The DUF1499 domain-containing protein from Microbacterium poses a mixed chemical problem. The site lies largely on two loops, where exposed hydrophobic side chains and backbone groups sit among positively charged residues, so a binder must bury nonpolar surface without stranding polar groups. All structures and changes in binding described here come from computation rather than measurement.

The target sequence is: MSSEARQSAEVPGSPQDVAAKVEQALLAEKCTITQRFPEALAVNFTTRKTMLSWELEGQIVVSPGAAGSRIDLVLNTHHNRPVALMDGAKNAKSAKKLMEKITASL

The starting minibinder, 75 residues long, is: GKTYLLIDFPYYAFYYDDNKRLFMLDRKKGKIKLIKKNASLKEVKKALVKFFDKNPDIADELSETDFEALFKALQ

The two are predicted to dock like this:
Amino acid sequence: MSSEARQSAEVPGSPQDVAAKVEQALLAEKCTITQRFPEALAVNFTTRKTMLSWELEGQIVVSPGAAGSRIDLVLNTHHNRPVALMDGAKNAKSAKKLMEKITASL
Amino acid sequence: GKTYLLIDFPYYAFYYDDNKRLFMLDRKKGKIKLIKKNASLKEVKKALVKFFDKNPDIADELSETDFEALFKALQ
């Protein structure tokens, strides 16, 4: 069973401008950018580790959308950790919160 | 019998086994503690909610989780 959590949002602004702001929002949330794909307007990152949350693996892709741009976010349990039964619920909540922070920052 | 990883956090991990025992791994102390024995899934959920009572986001998520459904899906 997958630990994968997905969120998407439609936002105003060109995909290039939105992608730059998304990267700034990730840094503000203490995420670590692990790889950039500038021609695809995509980044791989890990979320911040806390006492009660391991870092998660994430990817964002920004693309053209109906309102200007579409943001697609994926989070997974990090590949170096076993998947726990609660991970599906936890990762879904983390993805929702992260997307809310990102969209609020645009 | 099988042992199931319920929660994996940097400071704690929780396991439940086919002998109805709930264990906590305390990673700071490097110790495994038996939390409950002869525990139903309802009792496991209640114990976890109580353990995290000072962390309401976690406790609420645990309270809303259907542990019976999660374990049924593993069969």
């Amino acid at each position: 069973m997958s630990s994968e959590a997905r969120q998407s949002a439609e936002v105003p602004g060109s995909p290039q401008d939105v992608a730059a702001k998304v990267e700034q929002a990730l840094l503000a949330e203490k995420c670590t950018i692990t790889q950039r794909f500038p021609e695809a307007l995509a980044v791989n990152f890990t979320t911040r580790k806390t006492m009660l949350s391991w870092e998660l693996e994430g990817q964002i892709v920004v693309s053209p959308g109906a309102a200007g741009s579409r943001i697609d976010l994926v989070l997974n349990t990090h590949h170096n950790r076993p998947v726990a039964l609660m991970d599906g619920a936890k990762n879904a909540k983390s993805a929702k919160k992260l997307m809310e922070k990102i969209t609020a920052s645009l | 019998g099988k042992t199931y990883l319920l929660i994996d956090f940097p400071y704690y991990a929780f396991y439940y086994d086919d002998n109805k025992r709930l264990f906590m791994l305390d990673r700071k102390k490097g110790k495994i503690k038996l939390i409950k024995k002869n525990a139903s899934l309802k009792e496991v959920k209640k114990a976890l909610v109580k353990f995290f009572d000072k962390n309401p986001d976690i406790a609420d998520e645990l309270s809303e989780t259907d542990f019976e459904a999660l374990f049924k899906a593993l069969q």

The binder's first strand hydrogen-bonds to the backbone of target Leu85 and Met86, and the following loop meets target Lys49 to Trp54. Each round mutates the baseline, the best binder so far.

## Round 1: Y11W, R27D, F67M

Swapping in Y11W, R27D and F67M is predicted to give a much weaker binder. Trp11 still touches target Met51 but loses tyrosine's backbone hydrogen bond. Asp27 removes a positive charge near target Arg81 without forming a lasting contact, and Met67 only grazes target Met86, against which phenylalanine rested.

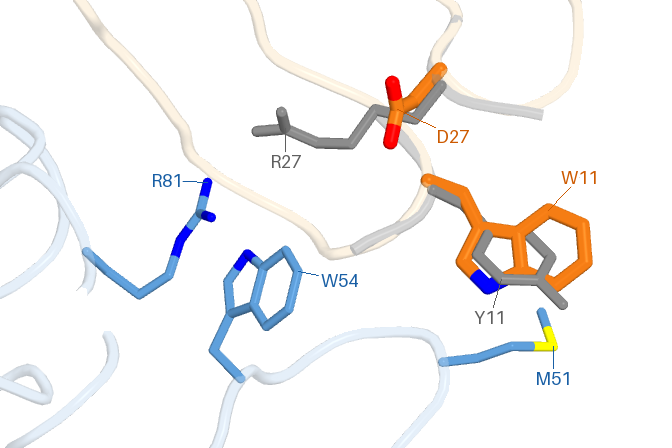
Y11W and R27D near target Met51, Trp54 and Arg81, with old side chains gray, new ones orange and target residues blue. These views use one predicted model apiece and draw its polar contacts as dashes; the discussion ignores those that don't recur across predictions.

## Round 2: F9E, P10L, D57P

The sequence containing F9E, P10L and D57P is expected to bind far more loosely. It cannot be placed reliably on the target. Plausibly, it misses Phe9 against target Leu52, Pro10 against the surrounding loop, or Asp57's salt bridge to target Lys97.

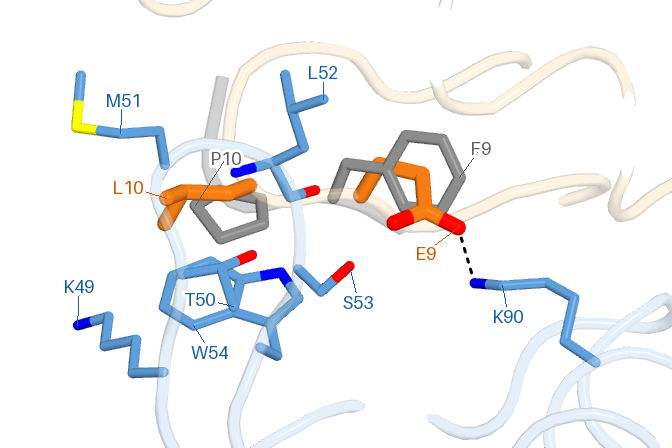
P10L and F9E with target Lys49 to Trp54 and Lys90.

## Round 3: Y11N, L62R, L70P

Here Y11N, L62R and L70P are examined, and predicted binding is diminished. The binder docks differently, and the three positions lose their respective contacts with target Met51, Met86 and Leu85. Proline may also distort the binder's third helix.

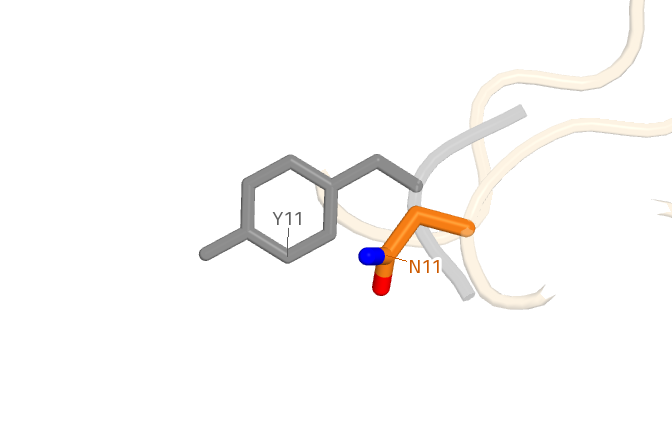
Y11N, with the old binder laid onto the new pose and no target residue near enough to draw.

## Round 4: L6P, V49M, E61G

Introducing L6P, V49M and E61G leaves a much weaker predicted binder, with no dependable placement. Proline lacks an amide hydrogen and probably disrupts Leu6's backbone pairing with target Leu85 and Met86. Glycine removes the side chain that met target Ala89 and Lys90, while binder Val49 had no stable contact to lose.

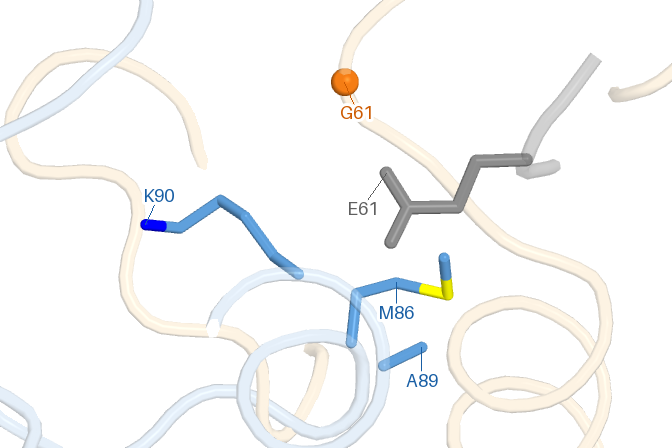
E61G laid onto the baseline pose, beside target Met86, Ala89 and Lys90.

## Round 5: L6I, P10M, N55Y

With L6I, P10M and N55Y, the sequence is modelled to bind more loosely. Ile6 preserves the strand pairing, and Tyr55, like asparagine, contacts target Leu52. Met10 gains a backbone hydrogen bond to that leucine, but binder Tyr11 loses its bond to target Met51, suggesting a rearranged binder loop.

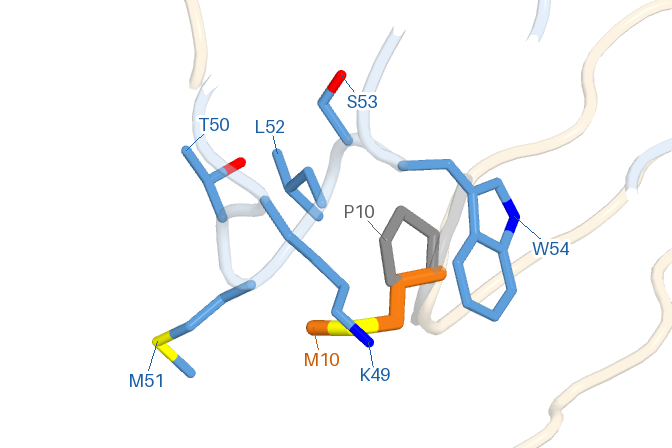
P10M with target Lys49 to Trp54.

## Round 6: D8W, E61M

D8W and E61M come next, and computed binding is greatly diminished. Trp8 lies against target Trp54, Arg81 and Pro82, and Met61 reaches target Met86. The added packing apparently cannot repay the loss of Asp8's salt bridge to target Arg81 and Glu61's hydrogen bond to target Lys90.

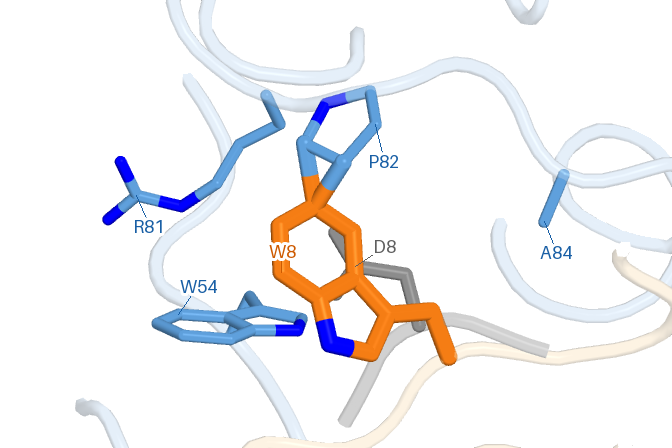
D8W with target Trp54, Arg81, Pro82 and Ala84.

## Round 7: L6A, F9S

Swapping in L6A and F9S is expected to weaken the binder greatly. Ala6 keeps the backbone bonds but no longer packs against target Leu85, and Ser9 retains target Leu52 while losing target Lys90. The smaller side chains probably bury too little nonpolar surface.

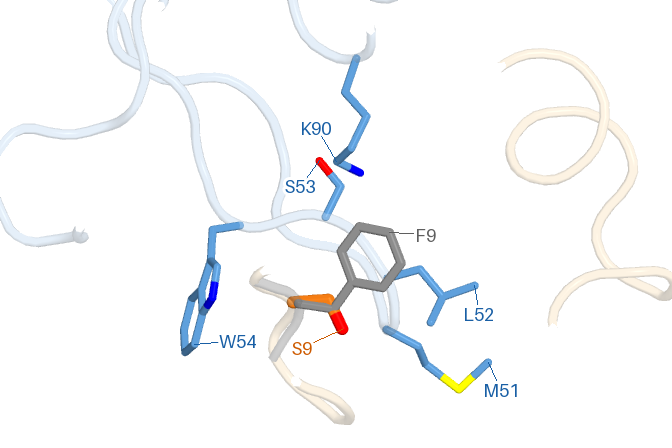
F9S with target Met51 to Trp54 and Lys90.

## Round 8: L5I, T65E

The sequence carrying L5I and T65E is predicted to bind much less tightly. Ile5 reproduces leucine's contacts, whereas Glu65 gives up threonine's contact with target Met86, perhaps because a carboxylate suits that nonpolar neighbour poorly. Binder Asp57 also loses its salt bridge to target Lys97, which pairs with binder Glu61 instead.

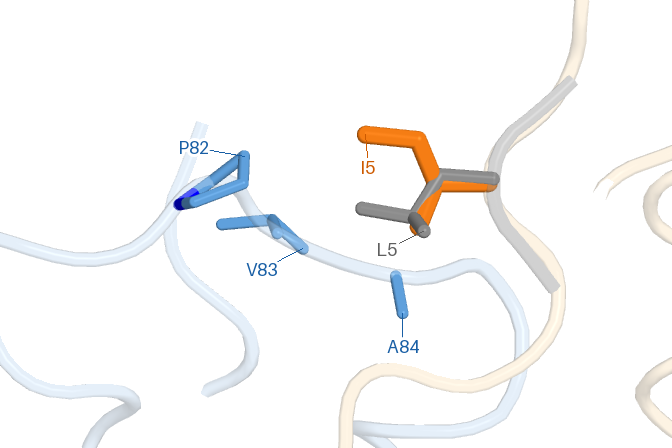
L5I with target Pro82, Val83 and Ala84.

## Round 9: P10E, L62E, T65N

Here P10E, L62E and T65N are tested, and modelled binding falls sharply. No trustworthy complex emerges. Charges replace Pro10, which lay against target Met51 and its neighbours, and Leu62, which joined Thr65 around target Met86. Burying them would probably be costly.

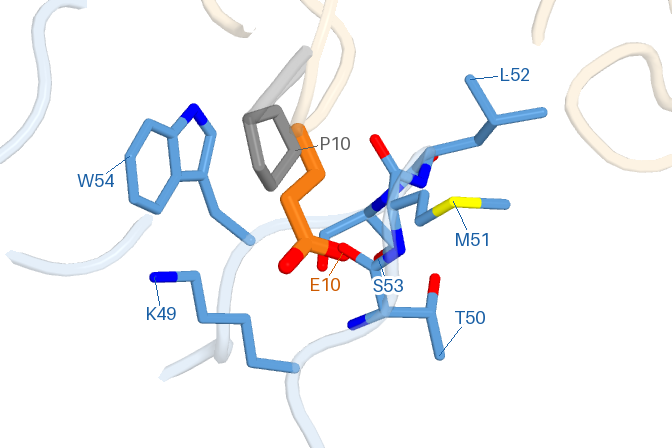
P10E laid onto the baseline pose, beside target Lys49 to Trp54.

## Round 10: L6I, Y11V

Introducing L6I and Y11V gives a much stronger predicted binder, and both mutations pass into the baseline. Ile6 keeps the backbone bonds to target Leu85 and Met86, though not leucine's packing, and Val11 keeps both of tyrosine's interactions with target Met51. No new contact explains the gain. These β-branched residues may steady the backbone, but neither is tested alone.

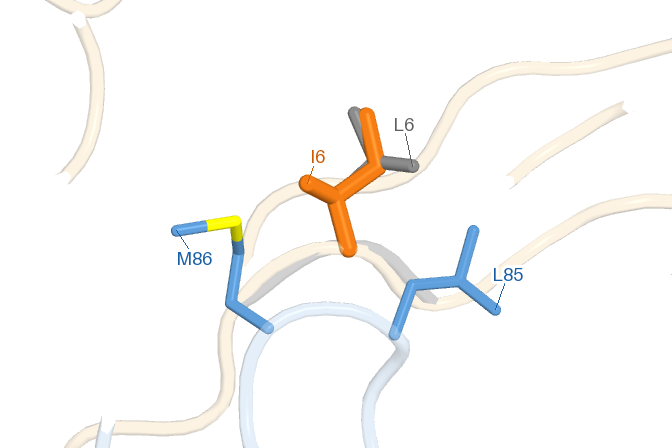
L6I with target Leu85 and Met86.

## Round 11: P10I, I58N, L70R

The sequence containing P10I, I58N and L70R is computed to bind far more loosely. Ile10 bonds to the backbone of target Leu52 while Val11 loses target Met51, echoing round 5. Asn58 retains little of isoleucine's contact with target Leu52, and Arg70 sets a charged residue against target Leu85.

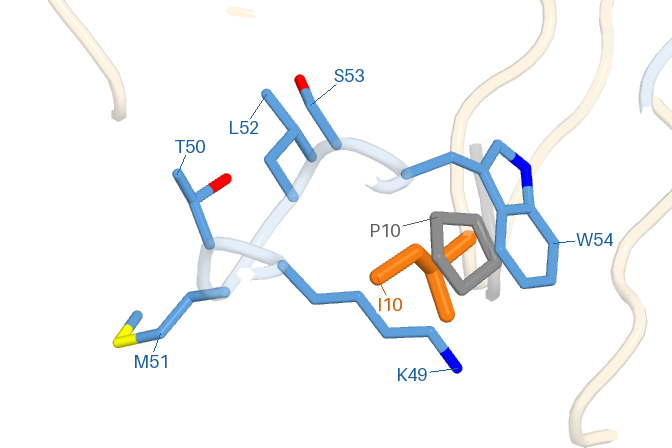
P10I with target Lys49 to Trp54.

## Round 12: L5I, V11D, I58K

This round examines L5I, V11D and I58K, which greatly diminish predicted binding. The binder's position is uncertain. Although L5I is conservative, the other two mutations put charges where nonpolar side chains covered target Met51 and Leu52, a likely penalty.

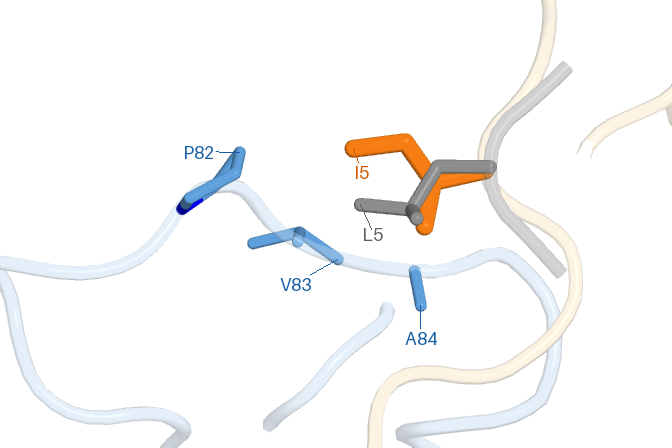
L5I beside target Pro82 to Ala84.

## Round 13: D8I, P10K, F71K

Swapping in D8I, P10K and F71K is predicted to leave a far weaker binder, without a credible bound arrangement. The acidic partner of target Arg81 disappears, and lysines replace nonpolar contacts with both target loops. An already basic site may repel the added positive charge.

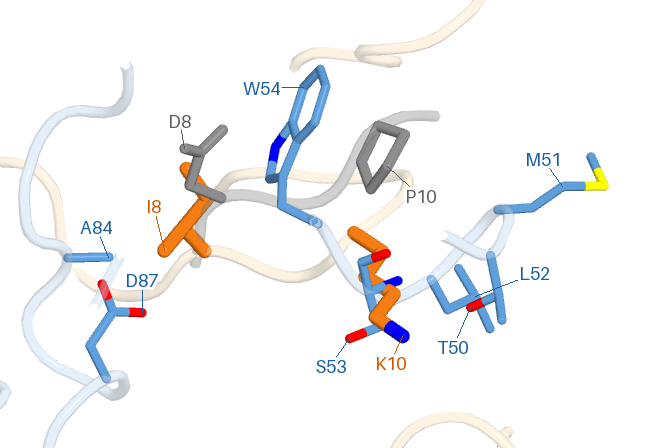
P10K and D8I laid onto the baseline pose, near target Thr50 to Trp54, Ala84 and Asp87.

## Round 14: V11D, E61Q

With V11D and E61Q, the sequence is expected to bind much more loosely. Asp11 only brushes target Met51 and lacks valine's backbone bond. Gln61 still touches target Lys90 but loses the hydrogen bond to it and the contact with target Ala89. Negative charge may suit position 61 better than position 11.

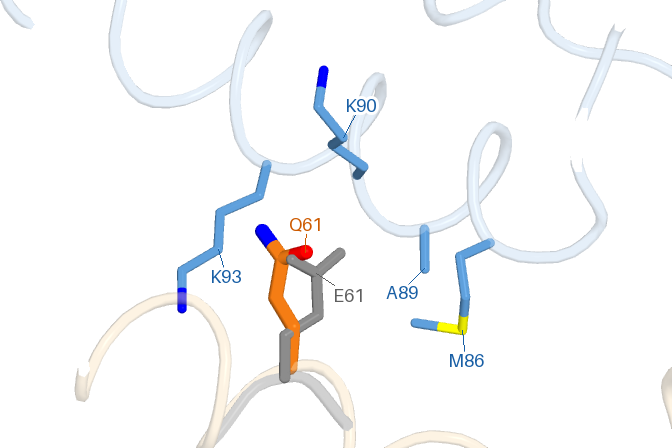
E61Q with target Met86, Ala89, Lys90 and Lys93.

## Round 15: P10L, F67L

Here P10L and F67L are examined, and modelled binding is greatly reduced. Leu67 maintains contact with target Met86, but Leu10 trades target Leu52 and Ser53 for Thr50, and binder Tyr12 also loses target Leu52. Hydrophobicity alone seems a poor substitute for the original rings.

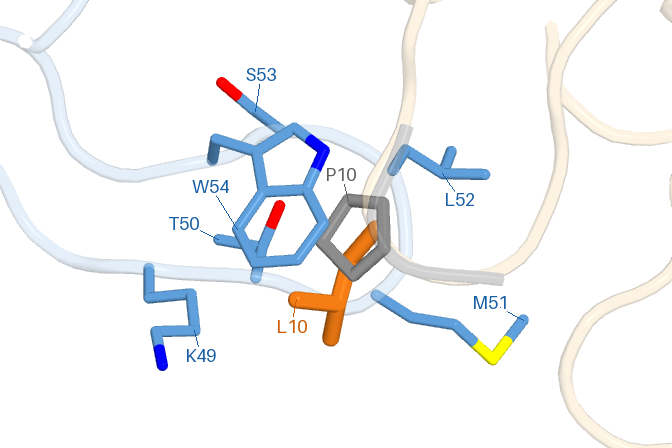
P10L with target Lys49 to Trp54.

## Round 16: N55Y, T65A, L74V

Introducing N55Y, T65A and L74V yields a stronger predicted binder, and all three are kept. Tyr55 rests against target Leu52, which asparagine scarcely reaches in the baseline. The smaller Ala65 and Val74 retain target Met86 and Leu85 respectively, while binder Glu61 shifts from target Ala89 and Lys90 to Lys93. Better coverage of target Leu52 may help, although the mutations' effects cannot be separated.

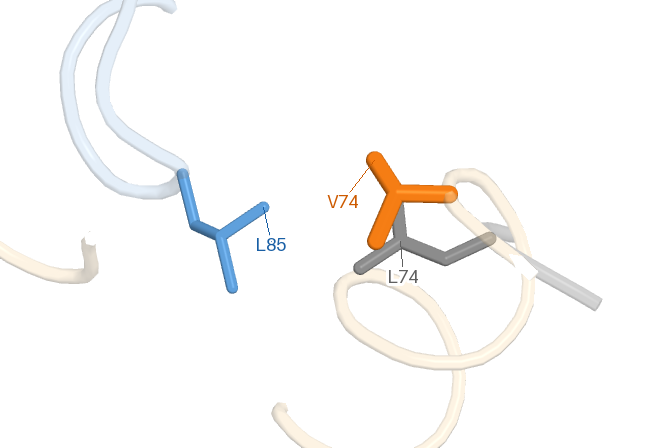
L74V with target Leu85.

## What the target asks of a binder

The best design carries L6I, Y11V, N55Y, T65A and L74V. It is predicted to bind far better than the starting design, through a confidently modelled interface.

Its sequence is: GKTYLIIDFPVYAFYYDDNKRLFMLDRKKGKIKLIKKNASLKEVKKALVKFFDKYPDIADELSEADFEALFKAVQ

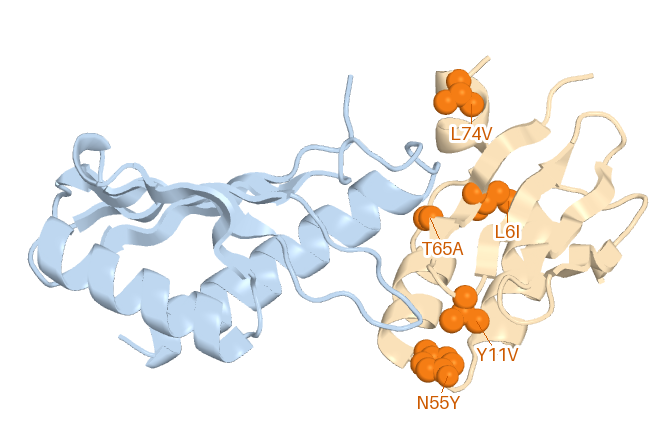
The final complex, with the target pale blue, the binder pale orange and side chains that differ from the start as orange spheres.

The predictions favour a binder whose Leu5 and Ile6 pair with the backbone at target Leu85 and Met86. Nonpolar side chains surround this pairing, with binder Ile7, Leu62 and Ala65 on target Met86, and binder Phe71 and Val74 on target Leu85. At the other loop, they favour a rigid Pro10 and a compact, nonpolar Val11 against target Met51, with binder Phe9, Tyr12, Tyr55 and Ile58 covering target Leu52. Acidic residues are favoured where they face positive charge, as binder Asp8, Asp57 and Glu61 do at target Arg81, Lys97 and Lys93.

The same predictions disfavour replacing Pro10, removing those acids, adding proline to the pairing strand or the helices, and putting charged or small polar side chains on the hydrophobic contacts. Because every round combines mutations, these preferences remain inferences at the level of any single position.